Student: The target is the chemotaxis phosphatase CheX-like domain-containing protein from Sulfuricurvum: MLPIIVEAATNFFLHQIRLPYDFIDSTKKRTLFAYIDIETTNGEIHRAYIGCDPMLIQTIAEIFLGEDESDEQTLIDMLLETTNMIVGSAKVLAGELYETSLSIATPFLLSDEEVSAVQLDNSKCIGINGGEMTIALQRL

The starting binder is a nanobody: QLQLVESGGGLVQAGGSLRLSCTASGSVYRMGWFRQGPGKEREFVAYIYWNVDSTYYADSVKGRFTISRDNAKNTLYLQMNSLKSEDTAVYYCAANPGVNLDFSVWGKGTRVTVSS

Folding the sequences together gives this model.
Amino acid sequence: MLPIIVEAATNFFLHQIRLPYDFIDSTKKRTLFAYIDIETTNGEIHRAYIGCDPMLIQTIAEIFLGEDESDEQTLIDMLLETTNMIVGSAKVLAGELYETSLSIATPFLLSDEEVSAVQLDNSKCIGINGGEMTIALQRL
Amino acid sequence: QLQLVESGGGLVQAGGSLRLSCTASGSVYRMGWFRQGPGKEREFVAYIYWNVDSTYYADSVKGRFTISRDNAKNTLYLQMNSLKSEDTAVYYCAANPGVNLDFSVWGKGTRVTVSS
């Protein structure tokens, strides 16, 4: 499942953001994280985490809103929307290319305390224009 | 406050075409069209992101309807071709003024009647 979400994220950066990306090792601990729960047809529930540094979130907001300086609530809302777009795209890829049906919930912001507890053993980090996005998956 | 003003509704023969317009009074994240036919619930038609080249259509209108925008005029369009009697509805313009998950601002609607 993680590779499908990562493919959706790279497509988002290539086609909507139109910036080059690299796979990198995550080093930033001051990222904002959202999660979204995914249910498979066999009833397994997976939690997908998407974490972005504020500079990357602002870059995304500039592209979608035309704003070069957004307030904190707007950046939070943009992270939640980005999470929904990427995981929604992953659901489509799963159904169309991998014959896998997924049900996705709504995204939620993690508190600072919850961010420190995120498990990164099943994760990928994408570097974009000096910012980074971490995608992690945890079976619940 | 963001306001939306639709125009372009009217009476048209089946197989005909009609173009709807919606002018927004301020900044938007995305805009779209919804419709409500007689005795039916309101349904999604199409939406477009305001600053990114991404559009989405309901299956019932794909290939017949085209959503577009003119950012300089802050105006949304819906080109409706190959109209059918099932397309008879009040068409509503809707917008998200900021990044949120729901359309929160609505126009008053414009009526489209497709006669046989």

Tutor: None of these binders has been made or tested; all structures and binding effects are predictions.

Student: Numbering sequentially along each chain, is the binder mutation R30E expected to weaken binding relative to the start, our reference?

Tutor: Yes, predicted binding is far weaker. Binder Arg30 only grazes target Glu81, and with glutamate there is no reliable pose. Placing a negative charge beside another probably causes repulsion.

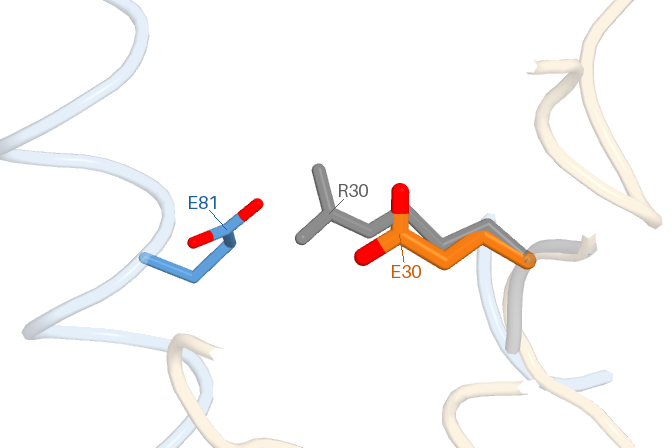
R30E overlaid on the reference pose, with the old side chain gray, the new one orange and target Glu81 blue. In every panel, a dashed line is a polar contact in that particular model; the discussion ignores those that don't recur across predictions.

Student: Does Y29K with L101H compromise recognition of the target?

Tutor: Yes, predicted recognition suffers badly. Binder Tyr29 rests against target Phe64, Leu65 and Glu81 and hydrogen-bonds to that glutamate, while binder Leu101 just brushes Glu81 and Asn84. The variant cannot be placed confidently. Losing the aromatic ring seems the likelier cause, but the mutations are not separated.

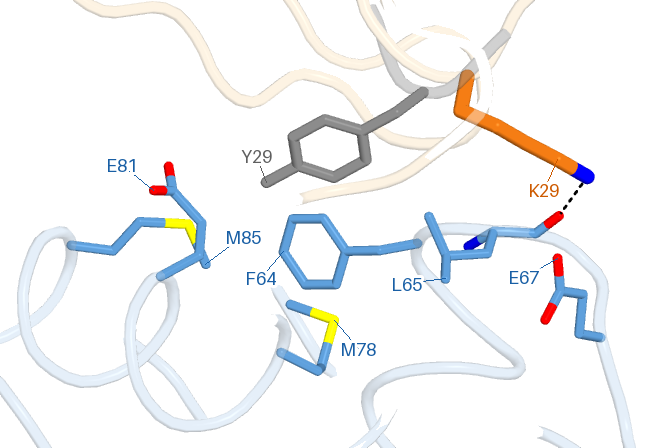
Y29K with target Phe64, Leu65, Glu81 and their neighbours.

Student: Does V99Y make the binder stick better?

Tutor: No, modelled binding is much worse. Binder Val99 nestles among target Leu65, Asp77, Met78 and Glu81, all on helices. Tyrosine yields no dependable pose, perhaps because its ring is too large for that space.

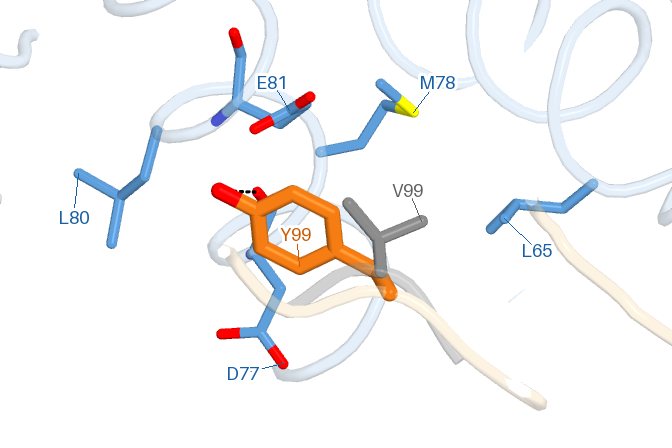
V99Y with target Leu65, Asp77, Met78, Leu80 and Glu81.

Student: How should the design with Y29R and S54A rank against the reference?

Tutor: Far below it in predicted binding. The binder gives up both the Tyr29 ring and the hydrogen bond from Ser54 to target Gln16, and no convincing complex emerges. Positive charge near target Glu81 may be a poor substitute for aromatic packing, although S54A could share the blame.

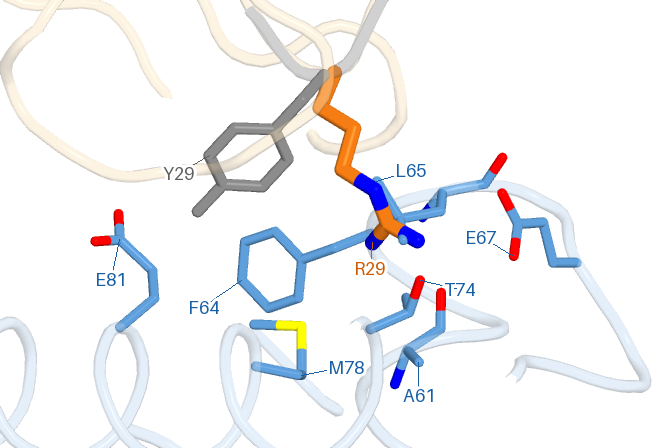
Y29R overlaid on the reference pose, with target residues including Phe64, Leu65 and Glu81.

Student: Does Y49I with N51F weaken or strengthen the association?

Tutor: It weakens it greatly in the prediction. Binder Tyr49 and Asn51 both lie against target Phe64, and Asn51 hydrogen-bonds to its backbone. Neither new side chain can form such a bond, and the pose becomes uncertain. Either mutation could be responsible.

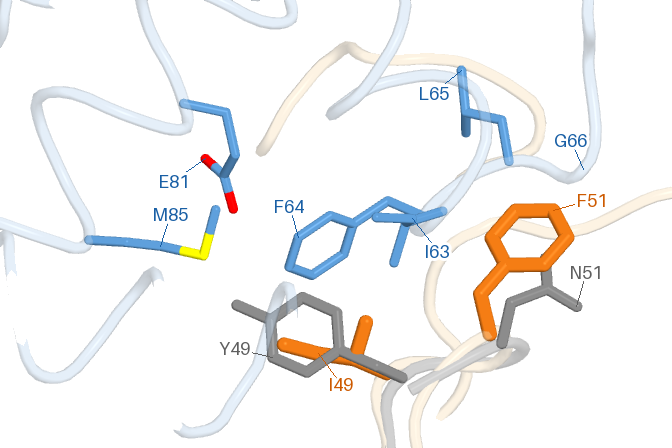
Y49I and N51F overlaid on the reference pose, with target Ile63 to Gly66, Glu81 and Met85.

Student: Would one anticipate the V52L design binding less well than the reference?

Tutor: Yes, it is predicted to bind much less well. Binder Val52 fits against target Gln16, Ile63 and Phe64, whereas leucine leaves no trustworthy pose. Both are hydrophobic, so the trouble is probably leucine's extra length or different branching.

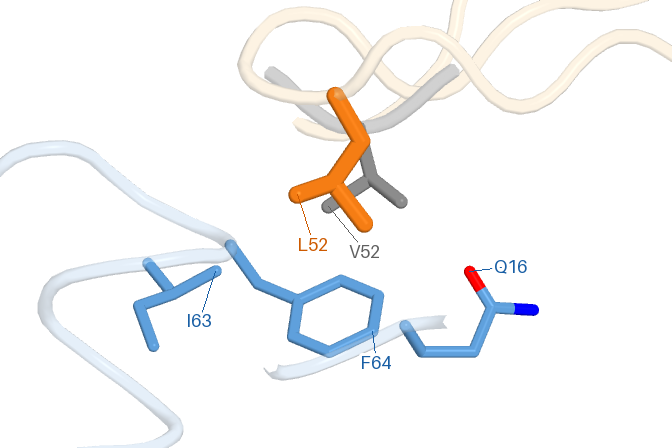
V52L with target Gln16, Ile63 and Phe64.

Student: Does Y49W compromise recognition?

Tutor: Yes, computed recognition is severely compromised. Binder Tyr49 leans on target Phe64, and with tryptophan the binder finds no clear placement. Being aromatic is apparently not enough, and the larger ring system may not fit.

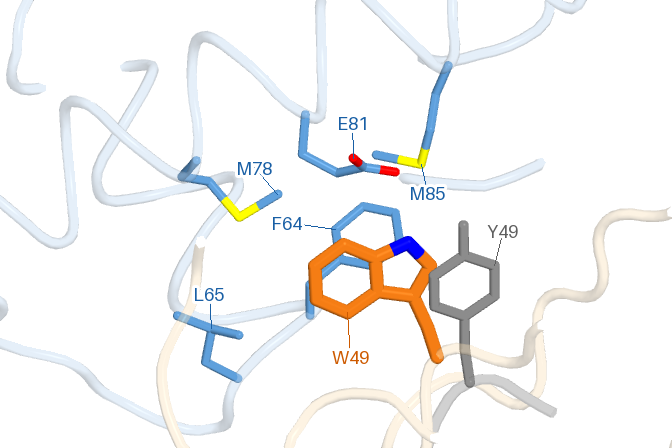
Y49W with target Phe64, Leu65, Met78, Glu81 and Met85.

Student: Does D53P help the binder stick?

Tutor: No, it makes predicted binding worse. Binder Asp53 forms a salt bridge with target Arg18, and the proline design has no reliable pose. Proline both removes the charge and restricts the backbone, so either effect could matter.

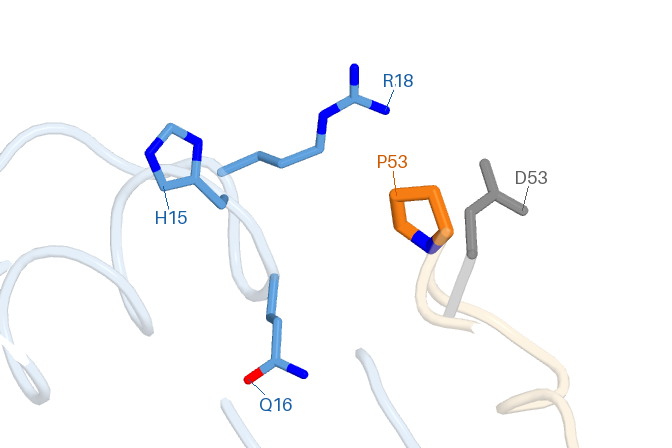
D53P with target His15, Gln16 and Arg18.

Student: Where does S54I with G98H rank against the reference?

Tutor: Above it in predicted binding, so this design becomes the reference. Binder Ile54 trades serine's hydrogen bond for packing against target Gln16 and Phe64. Binder Gly98 has no steady contact, whereas His98 hydrogen-bonds to target Glu67 and touches Thr74. Both may add useful buried surface. Elsewhere, binder Arg30 gains a salt bridge to target Glu81, while Asp53 loses its bridge to target Arg18, suggesting that one is dispensable.

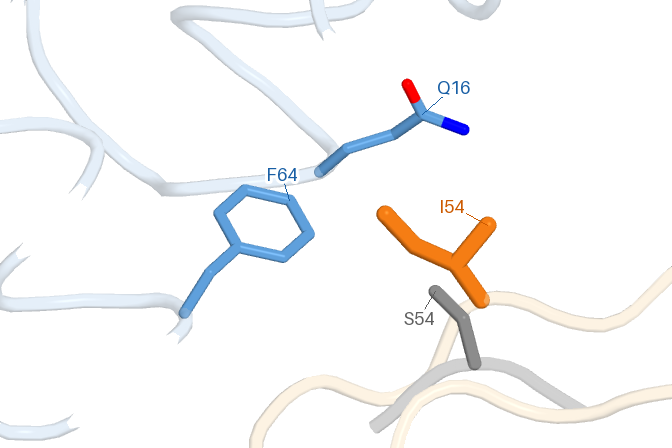
S54I with target Gln16 and Phe64.

Student: On this new reference, does V99D weaken or strengthen the association?

Tutor: It sharply weakens the modelled association. Valine's packing against target Leu65, Asp77, Met78 and Glu81 gives way to an unresolved pose. Aspartate plausibly suits neither the greasy neighbours nor the acidic ones. Together with V99Y, this points to a need for something small and nonpolar.

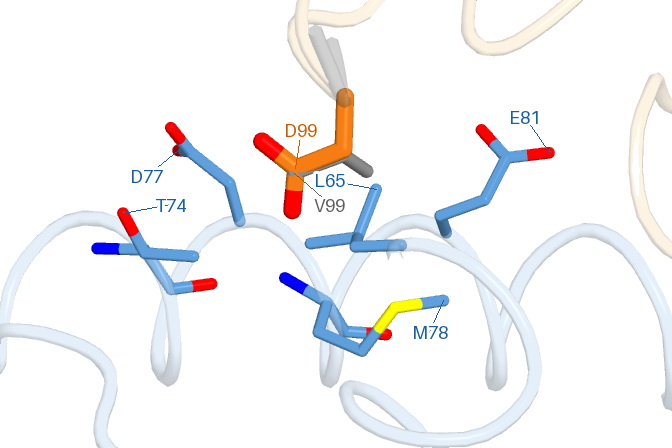
V99D overlaid on the reference pose, with target Leu65, Thr74, Asp77, Met78 and Glu81.

Student: Is the R30K design expected to bind less well than the reference?

Tutor: No, comparable binding is expected, and the reference keeps Arg30. Lysine preserves the salt bridge to target Glu81, so positive charge appears to be what counts, consistent with R30E. Binder Val52 and Leu101 gain contact with target Ile63 and Asn84 respectively, while binder His98 loses its hydrogen bond to Glu67 and its contact with Thr74.

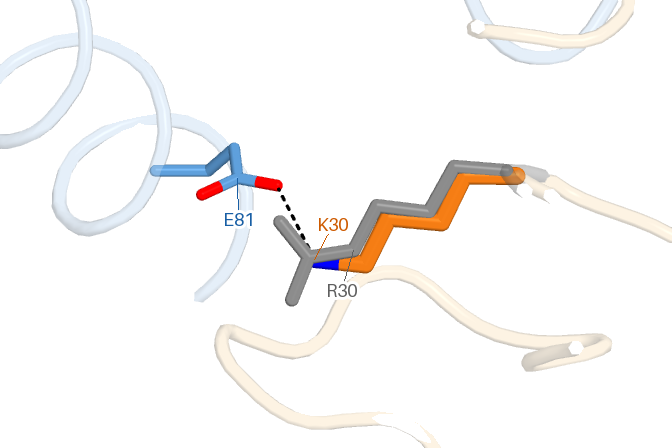
R30K with target Glu81.

Student: Does I54S compromise recognition?

Tutor: Yes, predicted recognition declines, so Ile54 stays. Serine recovers its hydrogen bond to target Gln16 but gives up the packing against Gln16 and Phe64. Because binder His98 remains, this isolates position 54, where hydrophobic contact seems worth more than a hydrogen bond that water could also supply.

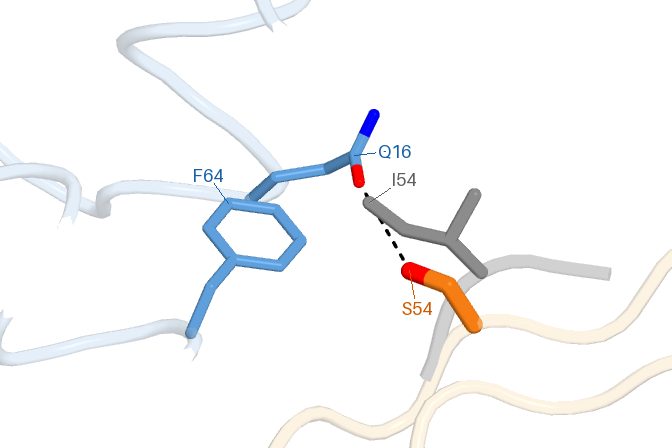
I54S with target Gln16 and Phe64.

Student: Does N100S make the binder stick better?

Tutor: Yes, computed binding improves, and this design becomes the reference. Asparagine and serine alike only skim target Glu81, so direct contacts do not explain the gain. Neighbouring binder Leu101 now settles against target Asn84, perhaps because the smaller residue lets the loop adjust.

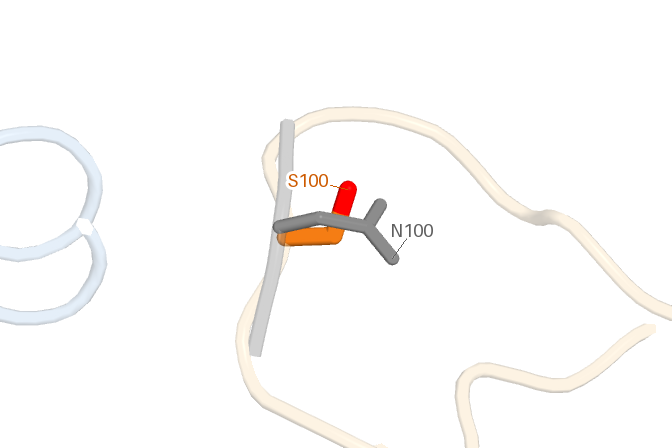
N100S, with no target residue close enough to be drawn.

Student: How should N51R rank against that reference?

Tutor: Above it in predicted binding, and it takes over as the reference. Binder Asn51 touches target Phe64 and hydrogen-bonds to its backbone. Arg51 bonds to the backbone of target Ile63 instead and lies along Phe64, Leu65 and Gly66. A helix ends here, and its exposed carbonyls probably suit a long, positively charged hydrogen-bond donor.

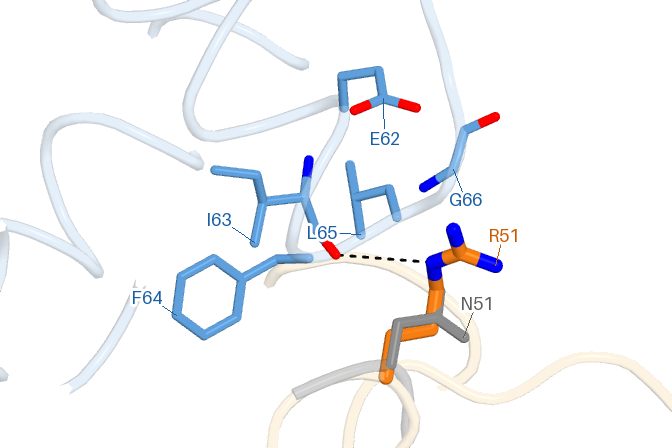
N51R with target Glu62 to Gly66.

Student: Does R51V weaken or strengthen the association?

Tutor: It is predicted to weaken it greatly, so Arg51 stays. Valine scarcely reaches target Ile63 and Phe64, losing the backbone hydrogen bond and the broad packing. The position seems to need reach and a donor, which asparagine partly offers and valine lacks.

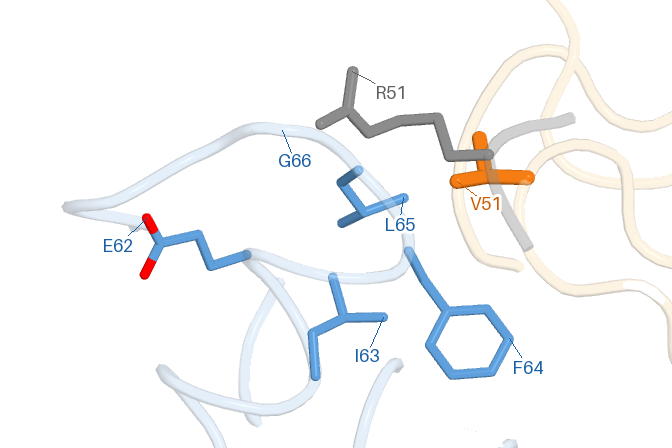
R51V with target Glu62 to Gly66.

Student: Which design is best overall?

Tutor: The one carrying N51R, S54I, G98H and N100S. Its predicted binding is far better than the start's, and its interface is modelled with confidence: QLQLVESGGGLVQAGGSLRLSCTASGSVYRMGWFRQGPGKEREFVAYIYWRVDITYYADSVKGRFTISRDNAKNTLYLQMNSLKSEDTAVYYCAANPHVSLDFSVWGKGTRVTVSS

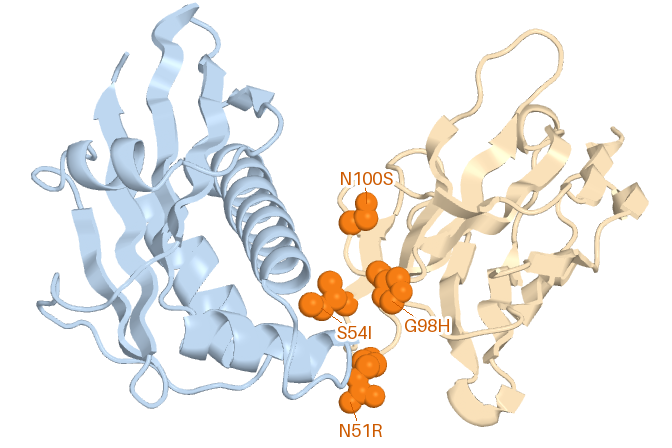
The final complex, with the target pale blue, the binder pale orange and the side chains that differ from the start as orange spheres.

Student: What does this target want from a binder?

Tutor: The predictions favor close packing around target Phe64 and polar partners for target Glu81. In the best design, binder Tyr29 and Tyr49 do both jobs, touching Phe64 and hydrogen-bonding to Glu81. Binder Val52 and Ile54 add branched hydrophobic surface against Phe64, while arginine or lysine at 30 pairs with Glu81.

They also favor a long donor, arginine, at binder position 51 for the target's helix end, and compact valine at 99 against target Leu65 and Met78. Serine is preferred to asparagine at 100, beside Leu101, which meets target Glu81, Asn84 and Pro107. Binder His98 is carried along, but its own contribution is unproven and it is not among the final design's main contacts.

The predictions argue against acidic residues at binder positions 30 and 99, extra bulk at 49, 52 and 99, valine at 51, proline at 53 and serine at 54. Replacing Tyr29 with a basic residue also looks unfavorable, though that evidence comes only from paired mutations.